Substitutions in a nanobody against a DUF493 protein

The target is a DUF493 domain-containing protein from Desulfobulbales.

Target sequence: MNLQDHRPHIVYPCIWSYKVIGEEADLLRQAILQACAPHPVKITVGRSSRGGRYHSLEATIEIGDEQTRLTIFERLKNHPAVKILL

Starting nanobody, numbered sequentially rather than by an antibody scheme: QVQLVESGGGSVQAGGSLRLSCAASGYTDDDYNMAWFRQAPGKGDERVAVIDISFGFTNYADSVKGRFTISQDNAKNTVYLQMNSLKPEDTALYYCASWPFGGASLYDYNWGQGTQVTVSS

Every structure and every effect on binding described here is computed, and none is measured.

Round 1 puts valine in place of Gly56 in the binder's CDR2 and proline in place of Gly103 in CDR3, and the pair scores below the starting design. Position 56 makes no steady target contact with either residue. Gly103 only grazes the target's Phe73, whereas Pro103 rests against Lys77. Elsewhere, binder Asn59 loses its hydrogen bond to the backbone of target Ser17. That loss or the stiffer loops may be the cost, but the two substitutions cannot be separated. The starting design remains the running best.

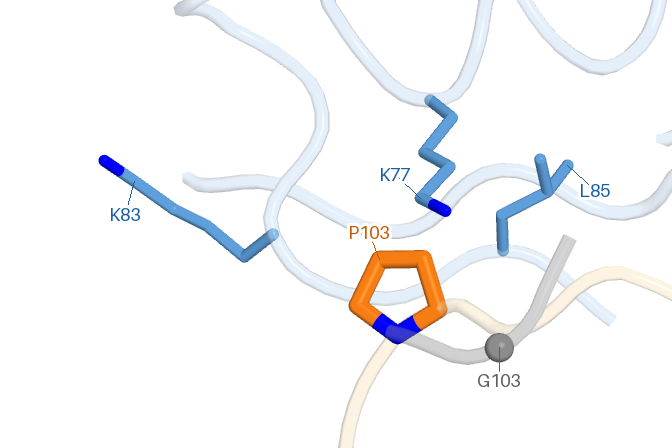
Proline (orange) in place of Gly103 (gray), with the old binder laid onto the new pose and target Lys77, Lys83 and Leu85 in blue. In every panel, a dashed line is a polar contact in that particular model; the description keeps to bonds found in a majority of the models.

Round 2, with glutamine in place of Gly56 and aspartate in place of Tyr107 in CDR3, scores about level with the running best. Gln56 finds no lasting partner. Asp107 keeps the tyrosine's contact with target Arg7 and adds a salt bridge to it. The charge pair may only repay the cost of shedding water, and neither substitution is kept.

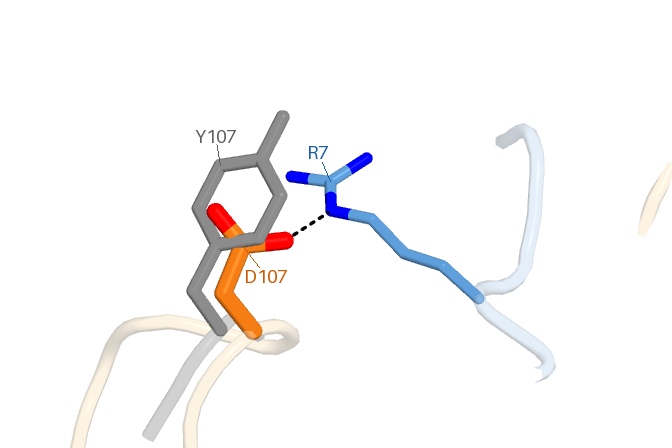
Aspartate in place of Tyr107, with target Arg7.

In round 3, valine in place of Thr58 in CDR2 makes no real difference and is set aside. Both residues hydrogen-bond to target Lys19 through their backbone, which probably explains why exchanging the side-chain hydroxyl for a methyl matters so little.

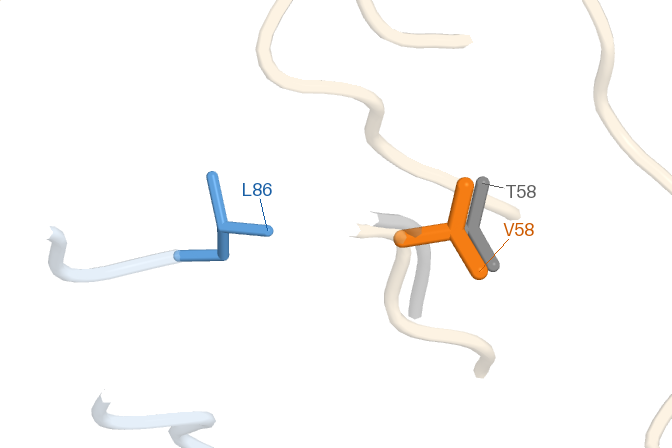
Valine in place of Thr58, with target Leu86.

Round 4 tries lysine in place of Tyr107 and scores about the same as the running best, which stays as it is. Lysine lies against target Arg7 as tyrosine does, despite the like charges. Binder Phe37 and Leu106 let go of target Pro8, and binder Tyr95 leaves target His6, all without an evident net penalty.

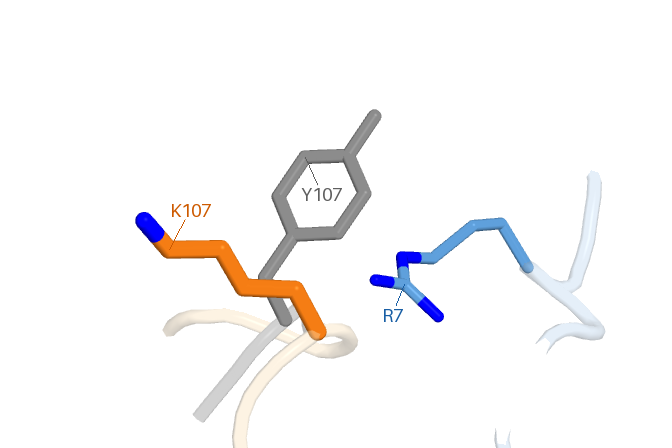
Lysine in place of Tyr107, with target Arg7.

With threonine in place of Ser105 in CDR3, round 5 is on a par with the running best. Serine has no steady contact, and threonine only brushes Leu70 in a target helix. So light a touch seems too little to matter, and serine stays.

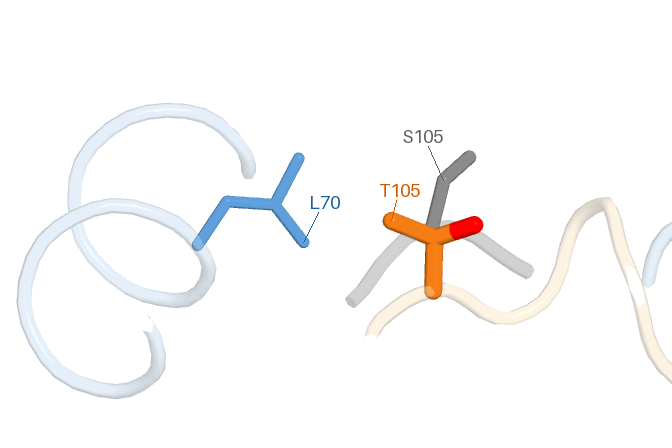
Threonine in place of Ser105, with target Leu70.

Round 6 combines serine in place of Gly103 with arginine in place of Tyr107, and it scores above the running best. Ser103 grazes target Phe73 just as glycine does, while Arg107 gives up the contact with target Arg7 and settles on no other. Binder Leu106 shifts from target Pro8 to Ile10. Leucine against isoleucine is a good hydrophobic match, so a reseated CDR3 could be the source of the gain, though neither substitution can take the credit alone. Both are carried forward.

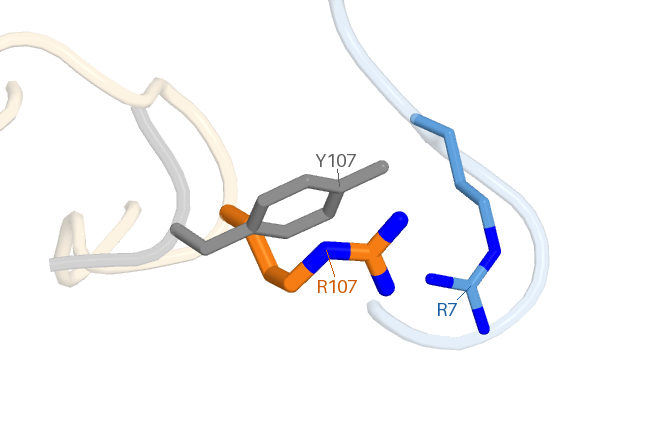
Arginine in place of Tyr107, with target Arg7.

Round 7 puts tryptophan in place of Phe55 in CDR2 and roughly ties with the new running best. Phenylalanine leans on target Ile84, and the larger ring reaches Arg50 and Tyr54 as well. The wider contact brings no predicted gain in binding, and tryptophan is not kept.

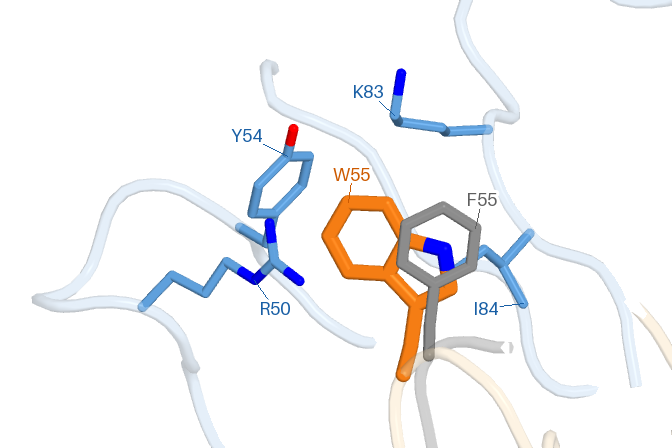
Tryptophan in place of Phe55, with target Arg50, Tyr54, Lys83 and Ile84.

In round 8, arginine in place of Asn59 in CDR2 scores far below the running best. Asparagine sits on a target strand, hydrogen-bonding to both the backbone and the side chain of Ser17 and lying against Lys19 and Leu86. The arginine variant cannot be placed reliably on the target, so its contacts are unknown. A long, positive side chain probably fits poorly in a snug polar site beside a lysine. Asn59 stays.

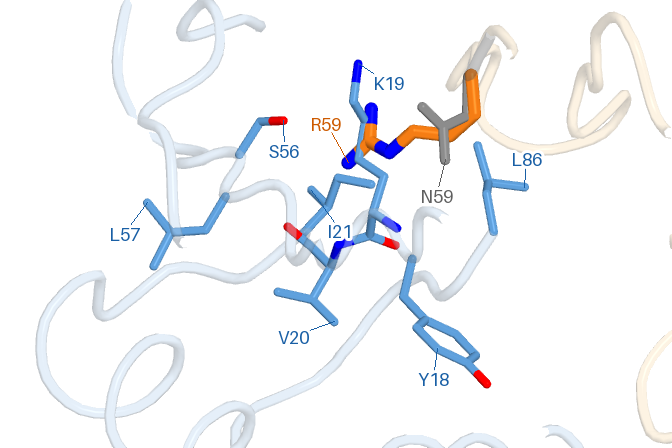
Arginine in place of Asn59, laid onto the earlier design's pose, with target Tyr18, Lys19, Val20, Ile21, Ser56, Leu57 and Leu86.

Round 9 brings tyrosine in place of Phe101 in CDR3, and the design scores above the running best. The ring still rests on target Ile84, and the residue now also hydrogen-bonds to the backbone of Lys83 and Leu85 on either side. The added hydroxyl appears to satisfy polar groups along this strand at no cost in packing. Tyr101 joins the running best.

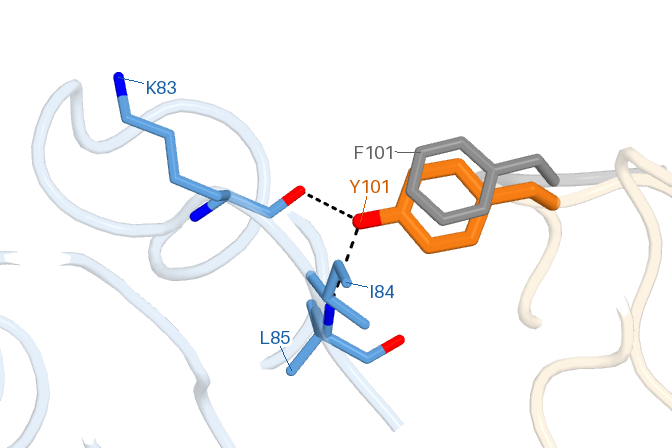
Tyrosine in place of Phe101, with target Lys83, Ile84 and Leu85.

Proline in place of Leu106 in CDR3, in round 10, scores below the running best and is dropped. Leucine reaches target Ile10, while the shorter proline sits on Pro8. Binder Phe37 replaces Tyr95 against that target proline, binder Asp52 closes on target Ile84, and binder Ala104 loses its backbone hydrogen bond to target Arg69. The new contacts apparently cannot make up for the loop's weakened hold on Ile10 and Arg69 in the model.

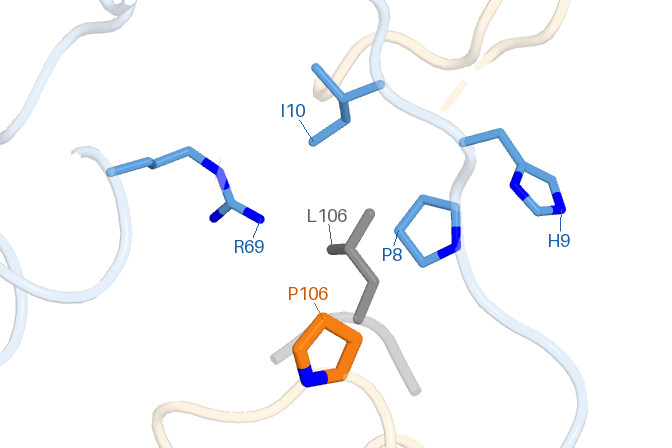
Proline in place of Leu106, with target Pro8, His9, Ile10 and Arg69.

Round 11, with glycine in place of Asn59, scores far below the running best. Both hydrogen bonds to target Ser17 disappear, along with the packing against Lys19 and Leu86, leaving only faint contact with Lys19 and Glu58. Binder Asp52 gains contact with target Leu86, and binder Asp62 no longer sits near the like-charged target Glu58, but neither change rescues the design. Together with round 8, this suggests that the site depends on asparagine's size and hydrogen bonding. Asn59 is retained.

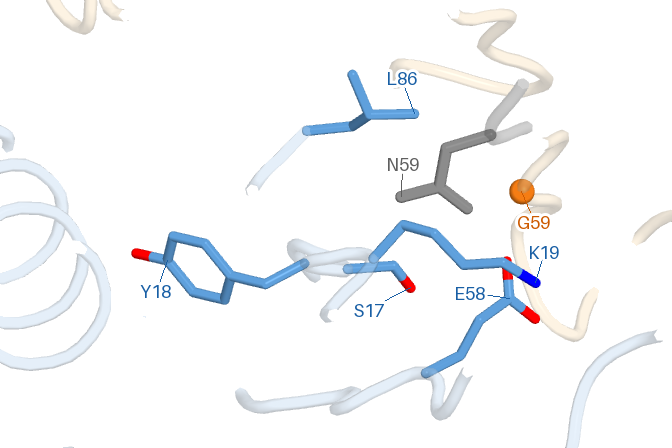
Glycine in place of Asn59, with target Ser17, Tyr18, Lys19, Glu58 and Leu86.

Round 12 puts serine in place of Ala104 in CDR3, and the result scores below the running best. Both residues lie against Phe73 on the target helix. Serine gains a hydrogen bond to target Glu74 but lacks alanine's backbone bond to Arg69, and binder Tyr95 picks up target His6. The hydroxyl may draw the loop away from a more useful backbone interaction, and alanine stays.

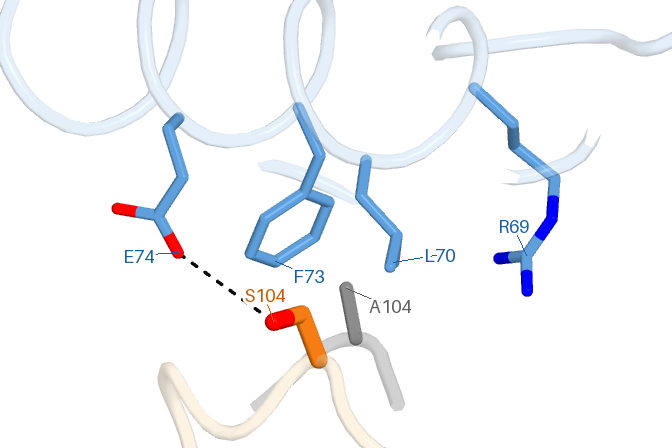
Serine in place of Ala104, with target Arg69, Leu70, Phe73 and Glu74.

In round 13, valine in place of Asp52 in CDR2 scores below the running best and is discarded. Aspartate only skims target Ile84 and Leu86. Valine settles against Leu86, as does binder Phe57, and the close approach of binder Asp62 to target Glu58 is relieved. These changes look favorable, so the contacts do not explain the result.

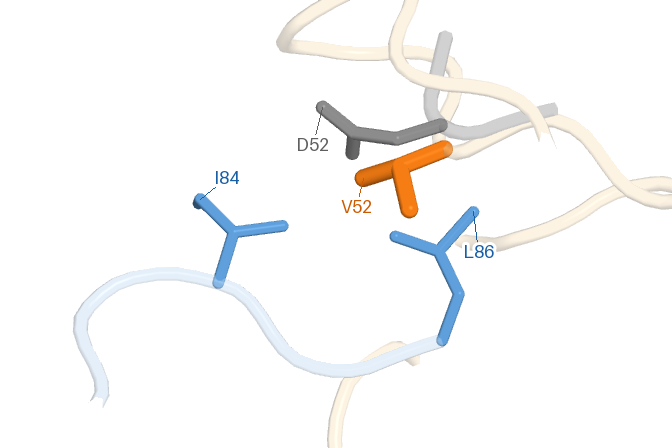
Valine in place of Asp52, with target Ile84 and Leu86.

Round 14 pairs serine in place of Asp52 with asparagine in place of Ala104, and it scores far below the running best. Ser52 hardly reaches target Leu86. Asn104 spreads over target Leu70, Phe73 and Glu74 and, like serine in round 12, bonds to Glu74 while losing the backbone bond to Arg69. Binder Leu106 comes off target Ile10, and binder Tyr95 moves from target Pro8 to His6. A displaced CDR3 is a plausible cause, although removing Asp52 may contribute too. Neither substitution is kept.

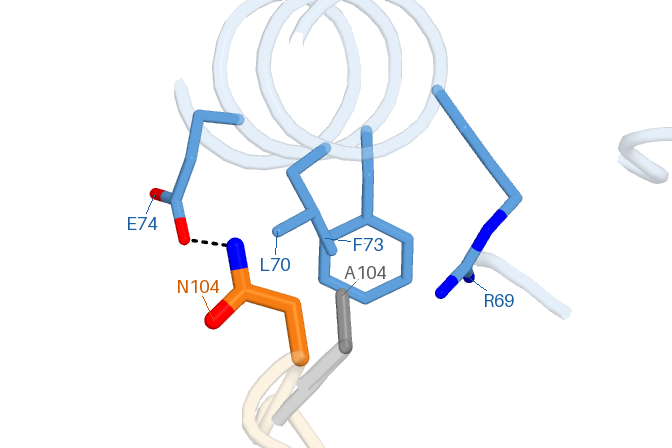
Asparagine in place of Ala104, with target Arg69, Leu70, Phe73 and Glu74.

With serine in place of Phe55, round 15 scores above the running best. The ring's packing against target Ile84 dwindles to a light touch, so the contacts offer no explanation for the gain. Since tryptophan adds contacts here without benefit, aromatic bulk at this position seems dispensable. Ser55 is carried forward.

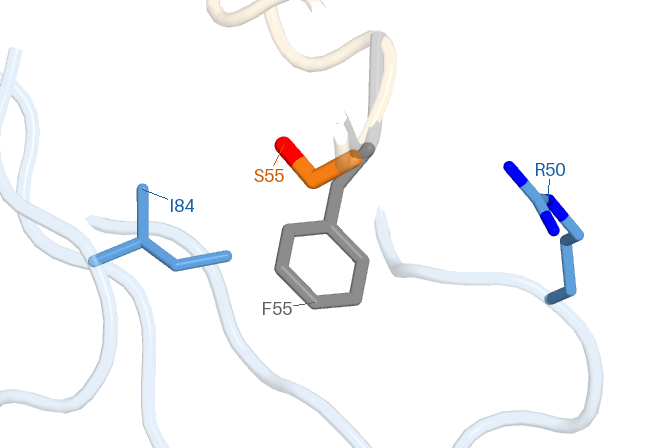
Serine in place of Phe55, with target Arg50 and Ile84.

Round 16 puts prolines in place of both Ser105 and Leu106, and the variant scores far below the running best. Position 105 goes from brushing target Leu70 to resting on Phe73. Position 106 trades its packing against target Pro8 and Ile10 for a backbone hydrogen bond to Arg7. Binder Phe37 gains target Pro8, and binder Asn59 and Tyr101 pick up bonds to the target backbone at Leu86 and Lys83, respectively. As in round 10, however, binder Ala104 loses its bond to target Arg69. Adjacent prolines probably force an unsuitable shape on the loop, and both are dropped.

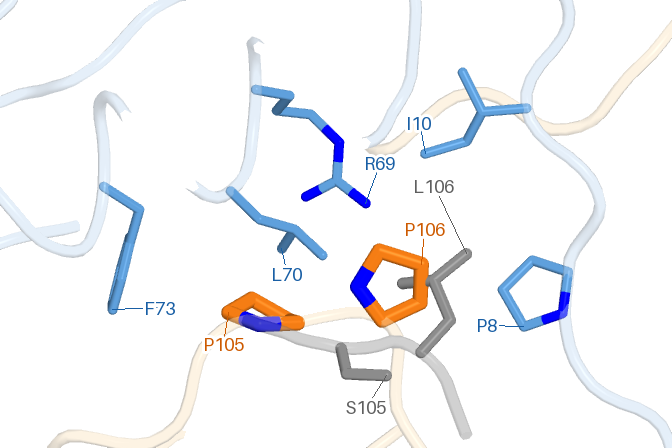
Prolines in place of Ser105 and Leu106, with target Pro8, Ile10, Arg69, Leu70 and Phe73.

The best design overall is that of round 15, with serine in place of Phe55, tyrosine in place of Phe101, serine in place of Gly103 and arginine in place of Tyr107. It scores far above the starting design, and its interface is predicted with confidence.

Final sequence: QVQLVESGGGSVQAGGSLRLSCAASGYTDDDYNMAWFRQAPGKGDERVAVIDISSGFTNYADSVKGRFTISQDNAKNTVYLQMNSLKPEDTALYYCASWPYGSASLRDYNWGQGTQVTVSS

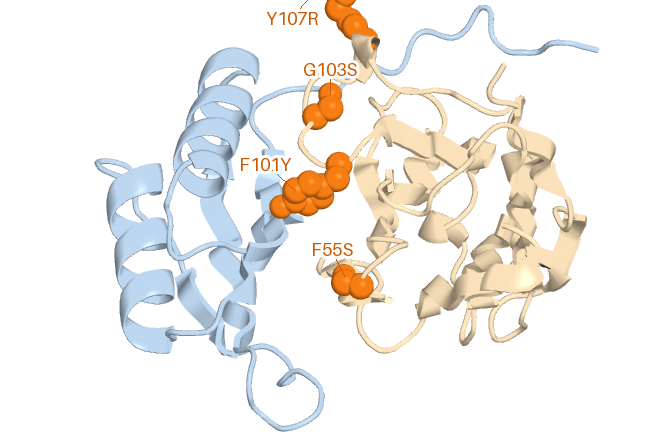
The whole final complex, with the target in pale blue, the binder in pale orange and the side chains that differ from the start as orange spheres.

Against this target, the predictions favor a binder that hydrogen-bonds to the strands and covers the hydrophobic side chains beside them. The clearest preferences are asparagine at binder position 59, bonded to target Ser17, and tyrosine at 101, with its ring on target Ile84 and a bond to the Leu85 backbone. Binder Val50 and Phe57 cover target Leu86, Ile21 and Ile84, while position 58 bonds through its backbone and accepts threonine or valine. The framework also takes part, though it is never varied: binder Asp45 and Trp111 meet the target loop around Pro8 and His9, binder Arg47 meets target Trp16 and Ser17, and binder Lys65 forms a salt bridge with target Glu58.

In CDR3, the predictions favor a small, nonpolar alanine at 104, lying on target Phe73 with its backbone bonded to Arg69, and a leucine at 106 that reaches target Pro8 and Ile10. Binder Gly102 adds a backbone bond to target Lys77, and Ser103 and Arg107 are supported only as a pair. In CDR2, serine is preferred to an aromatic ring at 55, and aspartate to valine at 52. The changes to avoid are arginine or glycine at 59, polar side chains at 104 and proline at 106, with prolines at 103 and 105 also suspect, though seen only in combinations. Extra contacts alone are a poor guide to predicted binding here, and every variant that gives up a hydrogen bond to target Ser17 or Arg69 scores below the running best.